The starting design was an 81-residue helical minibinder, modelled against 5-formyltetrahydrofolate cyclo-ligase from Geodermatophilaceae. All structures and outcomes here came from a prediction model, and real binding may differ.

Target sequence: MDQGDDSGGKAGLRTRVRERRAQRTPAERAAAAPALAGALLPRLGAARVVAAYVPFPEEPGYGSIPAVFTRLDARVLLPVTPAQGRELAWAVGDGRLAPGRFGVLEPMGPRLPASAVGSADVVVVPALSVALDGTRLGRGGGYYDRALLHARADAVLVALVFDGELVPSLPAEPHDRPVDVVVTPSGGWQDLRG

Starting design: MMTLEEFIEFLADDDVDEEEVLREFKKRFGFDPSDYAEVYSPGGLITALIYVVFYGPEDIEDEDIYERFLEKLERLREARR

Predicted structure:
């Protein structure tokens, strides 16, 4: 418990969430992933373009979320990590993935500029935690904060988190863009607008 | 468990033990990259360095440590080719 020295700011919060995630059992992760996918898929049926991501193994939805994208009629945009800086490029997801510049699996299709996310009706974003007012605690890389500057103001932002990671409040900065929806394994699709 | 900045400093060391990297990575991120070889190439050091690219920048106050880390990552990638 800090008194005036806030080693816990956003960095401390991220550390605590990562610690809890690291301690989840494989069974907990395996149960959560299809629940998240099942809650997400029916809500994306009207979208023409969905921007999303491929979860890392410790993240909510690993193993199940990519299958959602193959079941959509929508064009799916997946991130491509740039050679320099933190401004994500995009590519159309066609089910094929290969290791990119940093060894993370990325789509194999033609590269699109950072502005491509501006066509998305729905943007599914990674998050460590989400507050009831939609404030998102991101991974800490800065990639999605930059990417969301290109997204339409009326795009629906959706975050996927584990149970317990939807919280009453999180620190927010003036330019942060809150998410509109959070999806949790037990609570499903939860609209935070309003 | 190490803070993220301590882990980055550990990874930037010239003579790091890769088995220790895997142990520290698993404590911090909850999985062993070798169990996911179809997603990650074998070799916990490179995977750990990559994770820091995605998780580290906003939480690192010492930019010199981060720059040394990026230089090490690039050297290791060049040597692997």
């Amino acid at each position: 418990m800090d008194q005036g020295d806030d080693s816990g700011g956003k960095a401390g919060l991220r550390t605590r969430v990562r610690e809890r995630r690291a301690q989840r059992t494989p069974a907990e992760r395996a149960a959560a992933a299809p629940a998240l996918a099942g809650a997400l898929l029916p809500r994306l049926g009207a979208a023409r373009v969905v921007a999303a991501y491929v979860p890392f193994p410790e993240e909510p939805g690993y193993g199940s979320i990519p299958a959602v994208f193959t079941r959509l009629d929508a064009r799916v945009l997946l991130p491509v990590t740039p050679a320099q800086g933190r401004e994500l490029a995009w590519a159309v997801g066609d089910g094929r993935l290969a290791p990119g510049r940093f060894g993370v699996l990325e789509p194999m299709g033609p590269r699109l500029p950072a502005s491509a996310v501006g066509s998305a009706d729905v943007v599914v974003v990674p998050a460590l935690s989400v507050a009831l007012d939609g404030t998102r605690l991101g991974r800490g890389g800065g990639y999605y904060d930059r990417a969301l500057l290109h997204a339409r103001a009326d795009a629906v932002l959706v975050a996927l988190v584990f149970d317990g990671e939807l919280v009453p409040s999180l620190p927010a900065e003036p330019h942060d863009r809150p998410v509109d929806v959070v999806v949790t394994p037990s609570g499903g699709w939860q609209d935070l607008r309003g | 468990m190490m803070t993220l900045e301590e882990f980055i400093e550990f990874l930037a060391d010239d003579d790091v033990d890769e088995e220790e990297v895997l142990r520290e990575f698993k404590k911090r991120f909850g999985f062993d990259p070798s169990d996911y070889a179809e997603v990650y190439s074998p070799g916990g050091l490179i995977t750990a360095l990559i994770y820091v690219v995605f998780y580290g920048p906003e939480d690192i106050e010492d930019e010199d440590i981060y720059e040394r880390f990026l230089e090490k990552l690039e050297r290791l990638r060049e040597a692997r080719r």

Helix 4 of the binder made most of the interface. Its I50, Y51, V53, F54 and Y55 lay against a surface that included target F56, F102, V104 and Y143, while its acidic E58 and D59 reached the target's R14 and R18 patch. From helix 5, binder L73 and R77 met the target loop carrying R101 and F102.

The first mutant was F29L/D59Q/R77L. Binder F29 had only grazed the target, D59 had formed salt bridges with target R14 and R18, and R77 had hydrogen-bonded to the backbone of target R101. Predicted affinity decreased relative to the start, and the binder could not be placed reliably. Lost charge pairing may have contributed, though the three replacements could not be separated.

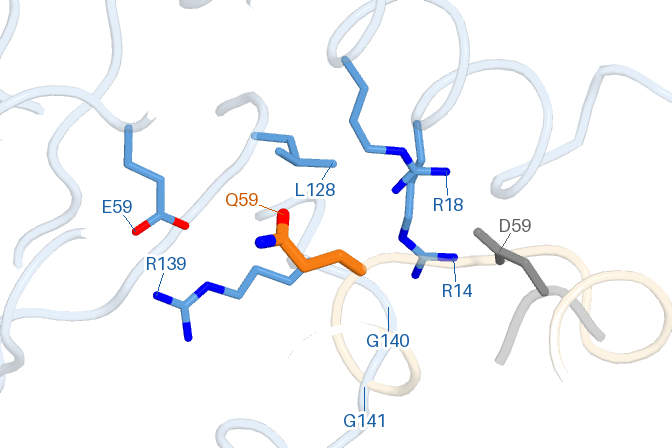
D59Q laid onto the earlier pose near target R14 and R18, with the old side chain gray, the new one orange and target residues blue. Each close-up shows one of several predicted models, with close polar atoms joined by dashes; some don't hold up in repeat predictions, and the text doesn't count them.

In Y36W/I50L/E58G, binder Y36 had touched target P57 and Y62, I50 had rested on target F102 to V104, and E58 had bonded to target R14 and G140. The mutant scored below the starting design and had no dependable pose. Glycine may have loosened the end of helix 4, or the reshaped hydrophobic side chains may have fitted poorly.

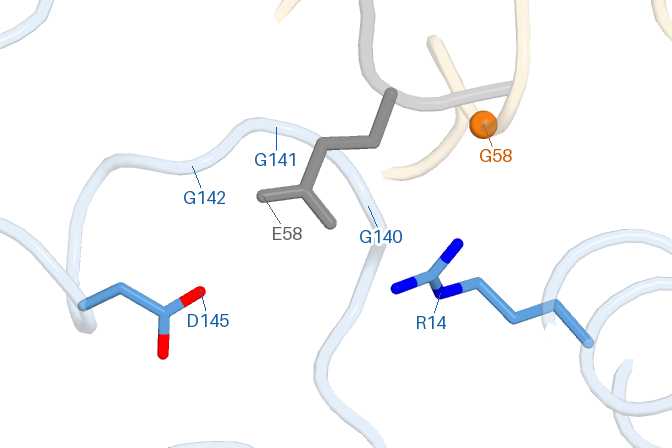
E58G laid onto the earlier pose, beside target R14, G140 and D145.

Next came F29K/V39A/I50G, which replaced the peripheral F29, the valine against target L105 and the isoleucine against the target's F102 loop. Computed binding went down, and the binder's placement was uncertain. One possible cost was glycine at position 50, which offers no side chain and supports a helix poorly.

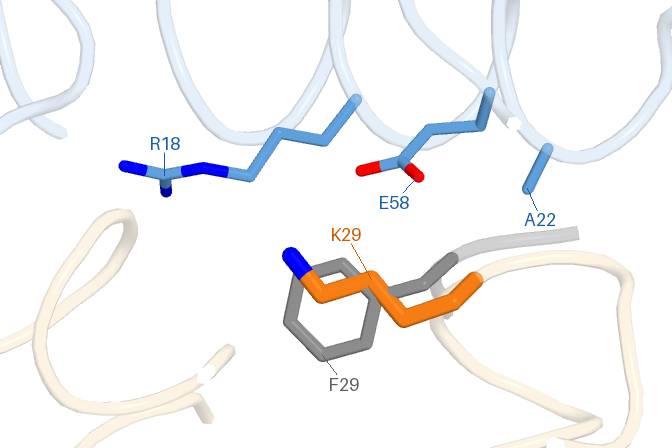
F29K with target R18, A22 and E58.

K27E/E58F/L73G changed a lysine that skimmed target A22, the glutamate paired with target R14 and a leucine against target F102. It was expected to be a weaker binder than the start. No reliable pose emerged, but an aromatic ring at a charged site and a glycine within helix 5 were both plausible liabilities.

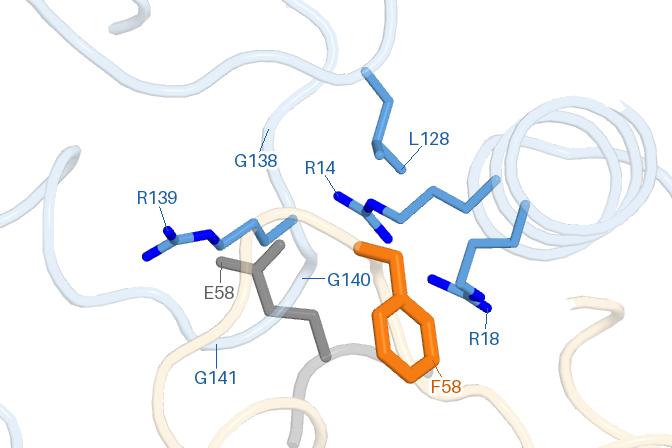
E58F laid onto the earlier pose, near target R14, R18 and G140.

L4I/V39A/I50S returned to the residues facing target L105 and the F102 loop, and included binder L4, which had brushed target R18. Predicted affinity increased, making this the best design so far. Binder S50 still touched target F102 and now hydrogen-bonded to its backbone, while I4 and A39 made no steady contact. The loop's backbone may have suited a small hydrogen-bonding side chain, which neither leucine nor glycine had supplied.

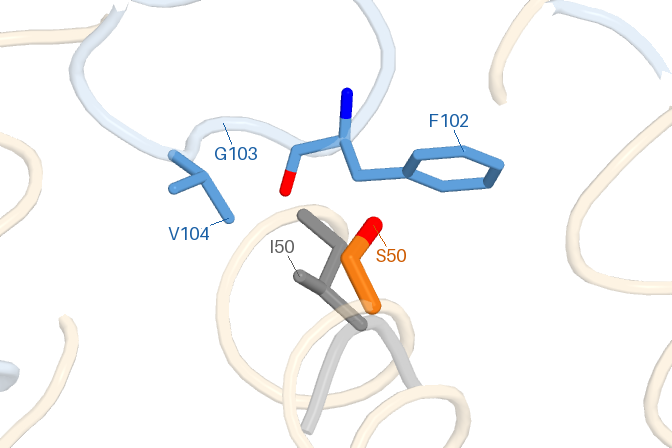
I50S beside target F102, G103 and V104.

On that background came R28K/G56M/P57I. Binder R28 had sat near the like-charged target R18, G56 had grazed target G140, and P57 had touched target R86 and G141. The mutant scored above its parent, and all three replacements were kept. Binder M56 reached target R18, I57 retained the proline's partners, and K28 made only glancing contact. Less repulsion and more nonpolar contact along the target arginine could both have helped.

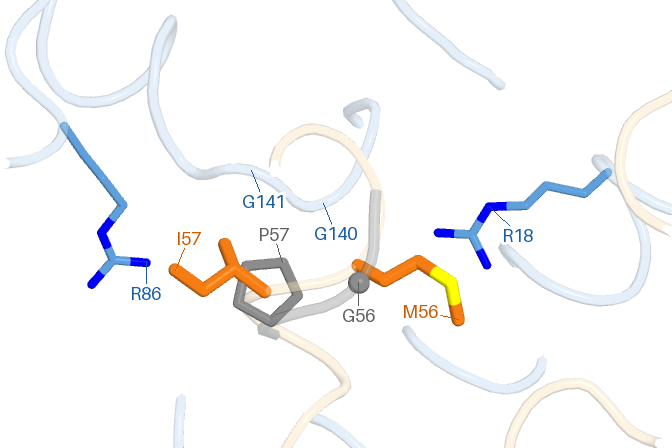
P57I and G56M with target R18, R86, G140 and G141.

In Y40G/V53I/F69L, binder Y40 had lain against target P99 and G103, whereas V53 and F69 had no steady partner at this stage. The set was predicted to stabilize the complex and was carried forward. The backbones of binder I53 and F54 now hydrogen-bonded to target R86, and binder Y55 bonded to target T81. Since G40 and L69 made no lasting contact, the gain may have come from helix 4 seating differently.

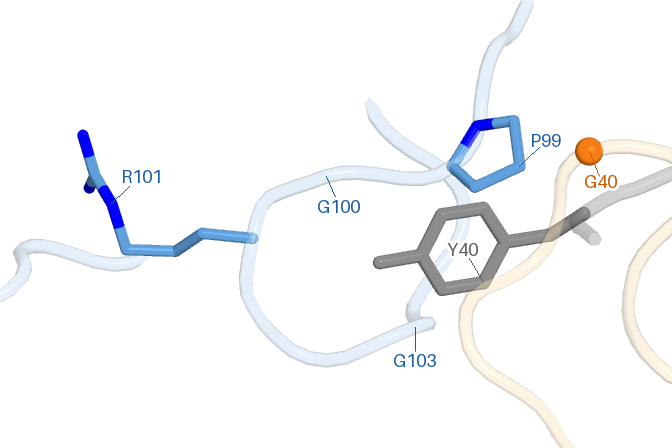
Y40G next to target P99, G100, R101 and G103.

F31E/M56G/D59Y replaced the ring against target P57 and E58, the methionine on target R18 and the aspartate bridging target R14 and R18. Computed binding went down sharply, with no trustworthy pose. A new carboxylate near target E58 could have been repelled, while the other replacements probably gave up contact around target R18.

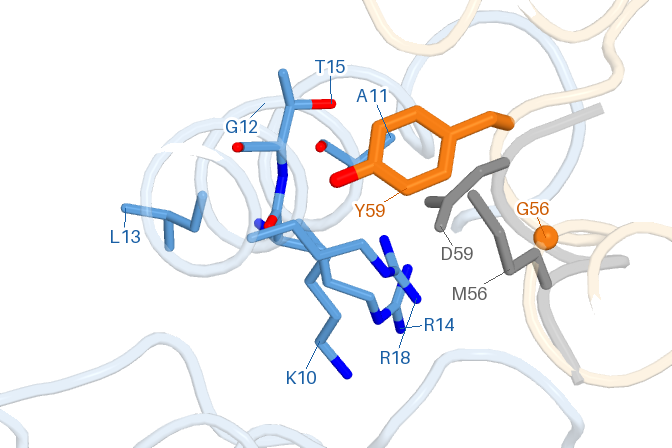
D59Y and M56G laid onto the earlier pose, near target A11, R14 and R18.

For Y36R/Y55T/R77Q, binder Y36 had covered target F56, P57, V104 and L105. Binder Y55 had met target F56, T81, G141 and Y143, and R77 had bonded to the target R101 backbone. Predicted affinity was about unchanged, and the mutant was not kept. Binder R36 bonded to the backbone of target G103, while T55 and Q77 preserved the bonds to target G141 and R101. Those bonds apparently did not need the original side chains.

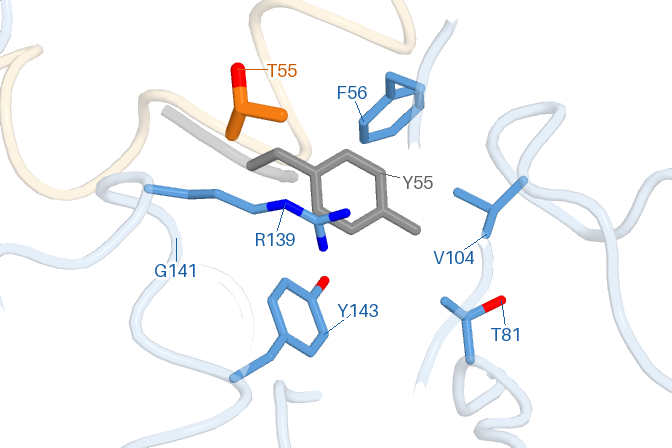
Y55T among target F56, T81, G141 and Y143.

I53R/M56L/D59T altered the residue whose backbone bonded to target R86, along with two that met target R18, the aspartate also pairing with target R14. It scored far below the best design so far and could not be positioned with confidence. An arginine close to target R86 may have been repelled, although either of the other replacements could share the blame.

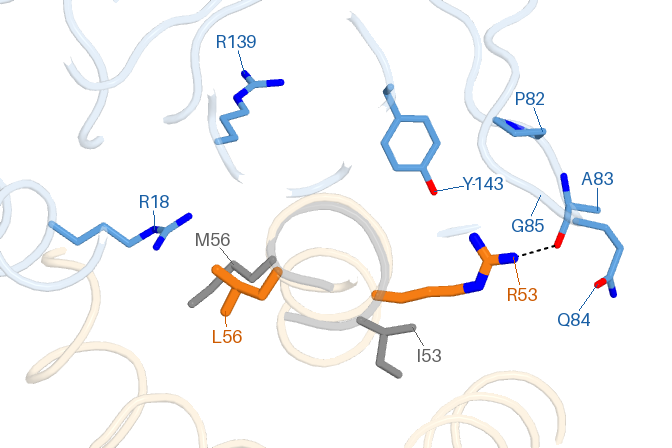
I53R and M56L with target R18, P82 to G85, R139 and Y143.

In S50E/Y51F/F54Y, binder S50 had hydrogen-bonded to target F102, Y51 had done so to target E58, and F54 had nestled against target F102 and Y143. These replacements were predicted to destabilize the complex greatly, leaving no reliable pose. Glutamate might have crowded the serine's site, and the aromatic exchanges removed a bonded hydroxyl while adding one in a largely nonpolar spot.

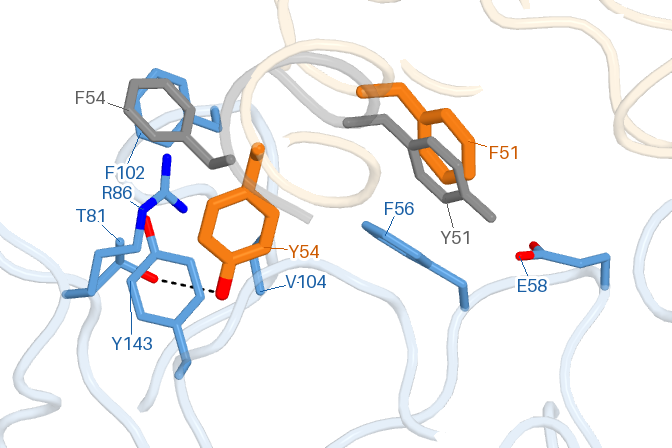
F54Y and Y51F with target F56, E58, F102 and Y143.

Y51R/D59I/R77T replaced the tyrosine against target F56 and E58, the aspartate paired with target R14 and R18, and the arginine on target R101. Computed binding stayed about level, so the best design so far stood. In a shifted pose, binder R51 bonded to the backbone of target G103, I59 leaned on target R18 and R139, and T77 kept the bond to target R101. New contacts seemed able to offset the lost salt bridges.

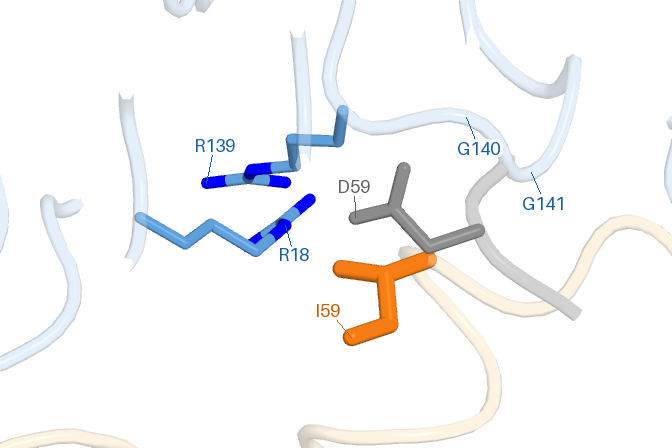
D59I near target R18 and R139, with the old binder laid onto the new pose.

E38G/L45T/D64E involved three binder residues without steady target contacts. It was expected to be a stronger binder and became the best design so far. None of the new residues engaged the target either, although binder T47 gained contact with target G103. The contacts did not clearly explain the improvement.

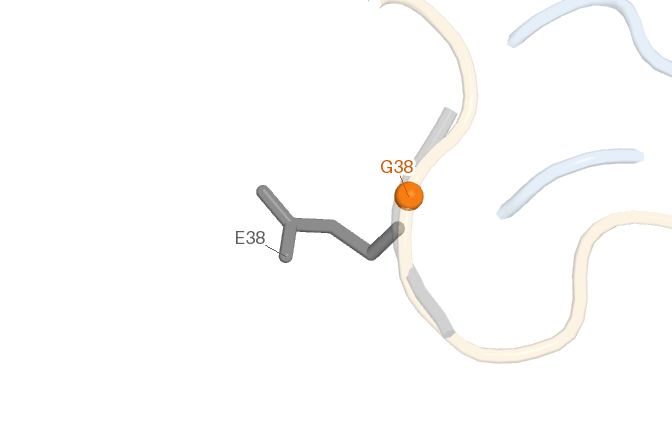
E38G, with no target residue close enough to be drawn.

In I4S/I46L/I53E, binder I4 had by now settled against target T15 and R18, I46 had touched target F102, and the I53 backbone had bonded to target R86. Predicted affinity decreased steeply, and no dependable pose was found. Exchanging two isoleucines for polar residues may have weakened packing at the interface or within the binder.

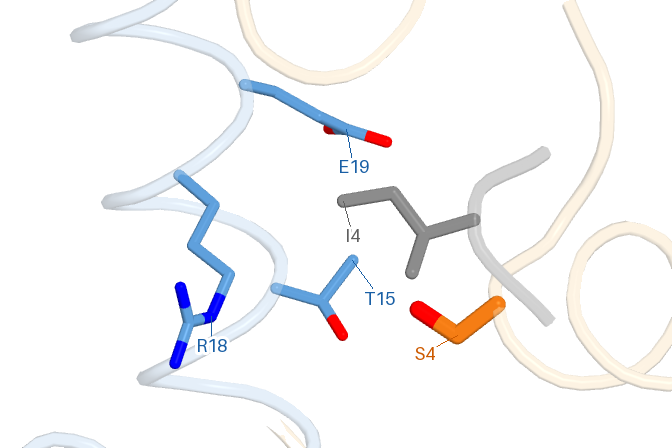
I4S laid onto the earlier pose, beside target T15, R18 and E19.

I53A/D59P/L73F changed the binder's partners for target R86, for target A11 and R14, and for target F102, respectively. The mutant scored far below its parent. Binder F73 still met target F102, but A53 and P59 only skimmed the surface, and M56 moved from target R18 to R139. The smaller alanine and the rigid proline may have unseated the end of helix 4.

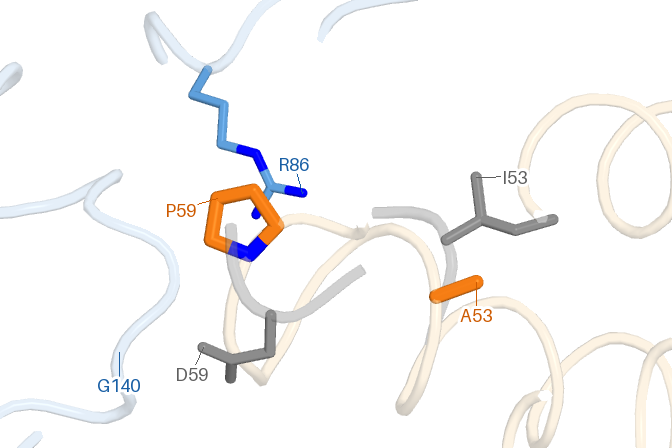
D59P and I53A near target R86 and G140, with the old binder laid onto the new pose.

In F29R/A37V/E58Q, binder F29 had rested on target R18 and A37 on target P99. Binder E58 had bonded to target R14 and G140 while lying near the acidic target D145. The mutant scored about the same as the best design so far and was not kept. The pose shifted, with binder Q58 meeting target F56, G141 and Y143, R29 beside the like-charged target R18, and V37 out of steady contact. Gains and losses may have cancelled.

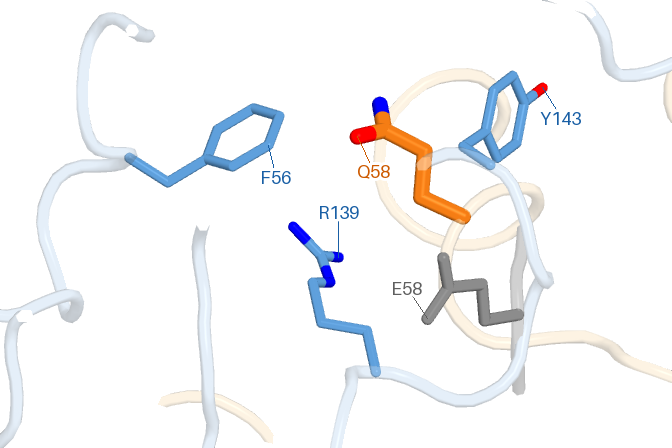
E58Q near target F56, R139 and Y143, with the old binder laid onto the new pose.

The best design overall combined L4I/V39A/I50S, R28K/G56M/P57I, Y40G/V53I/F69L and E38G/L45T/D64E. It scored far above the start, and its interface was predicted with confidence.

Final design: MMTIEEFIEFLADDDVDEEEVLREFKKKFGFDPSDYAGAGSPGGTITALSYVIFYMIEDIEDEEIYERLLEKLERLREARR

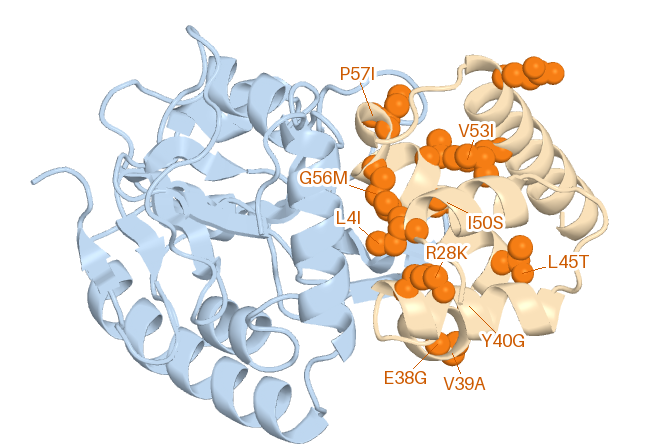
The whole final complex, with the target pale blue, the binder pale orange and side chains that differ from the start as orange spheres.

Because replacements always came in threes, the preferences at single positions remained inferences. The predictions favored an interface carried by binder helix 4, with a small hydrogen-bonding residue at 50 against the backbone of target F102. They favored aromatic residues at binder 51, 54 and 55 against target F56, F102 and Y143, isoleucines at 53 and 57 near target R86, and methionine at 56 along target R18. Binder I4, F31, I46 and L73 added nonpolar contact around this core. Acidic residues at binder 58 and 59 paired with target R14, though mutants carrying Q58 or I59 held level in shifted poses. At binder 77, arginine, glutamine and threonine all reached the backbone of target R101.

The predictions disfavored combinations that put glycine at helical binder positions 50, 56, 58 or 73, although glycines at loop positions 38 and 40 were accepted. They also went against combinations that placed a charge at binder 31, 50 or 53, or that shrank position 53 while putting proline at 59.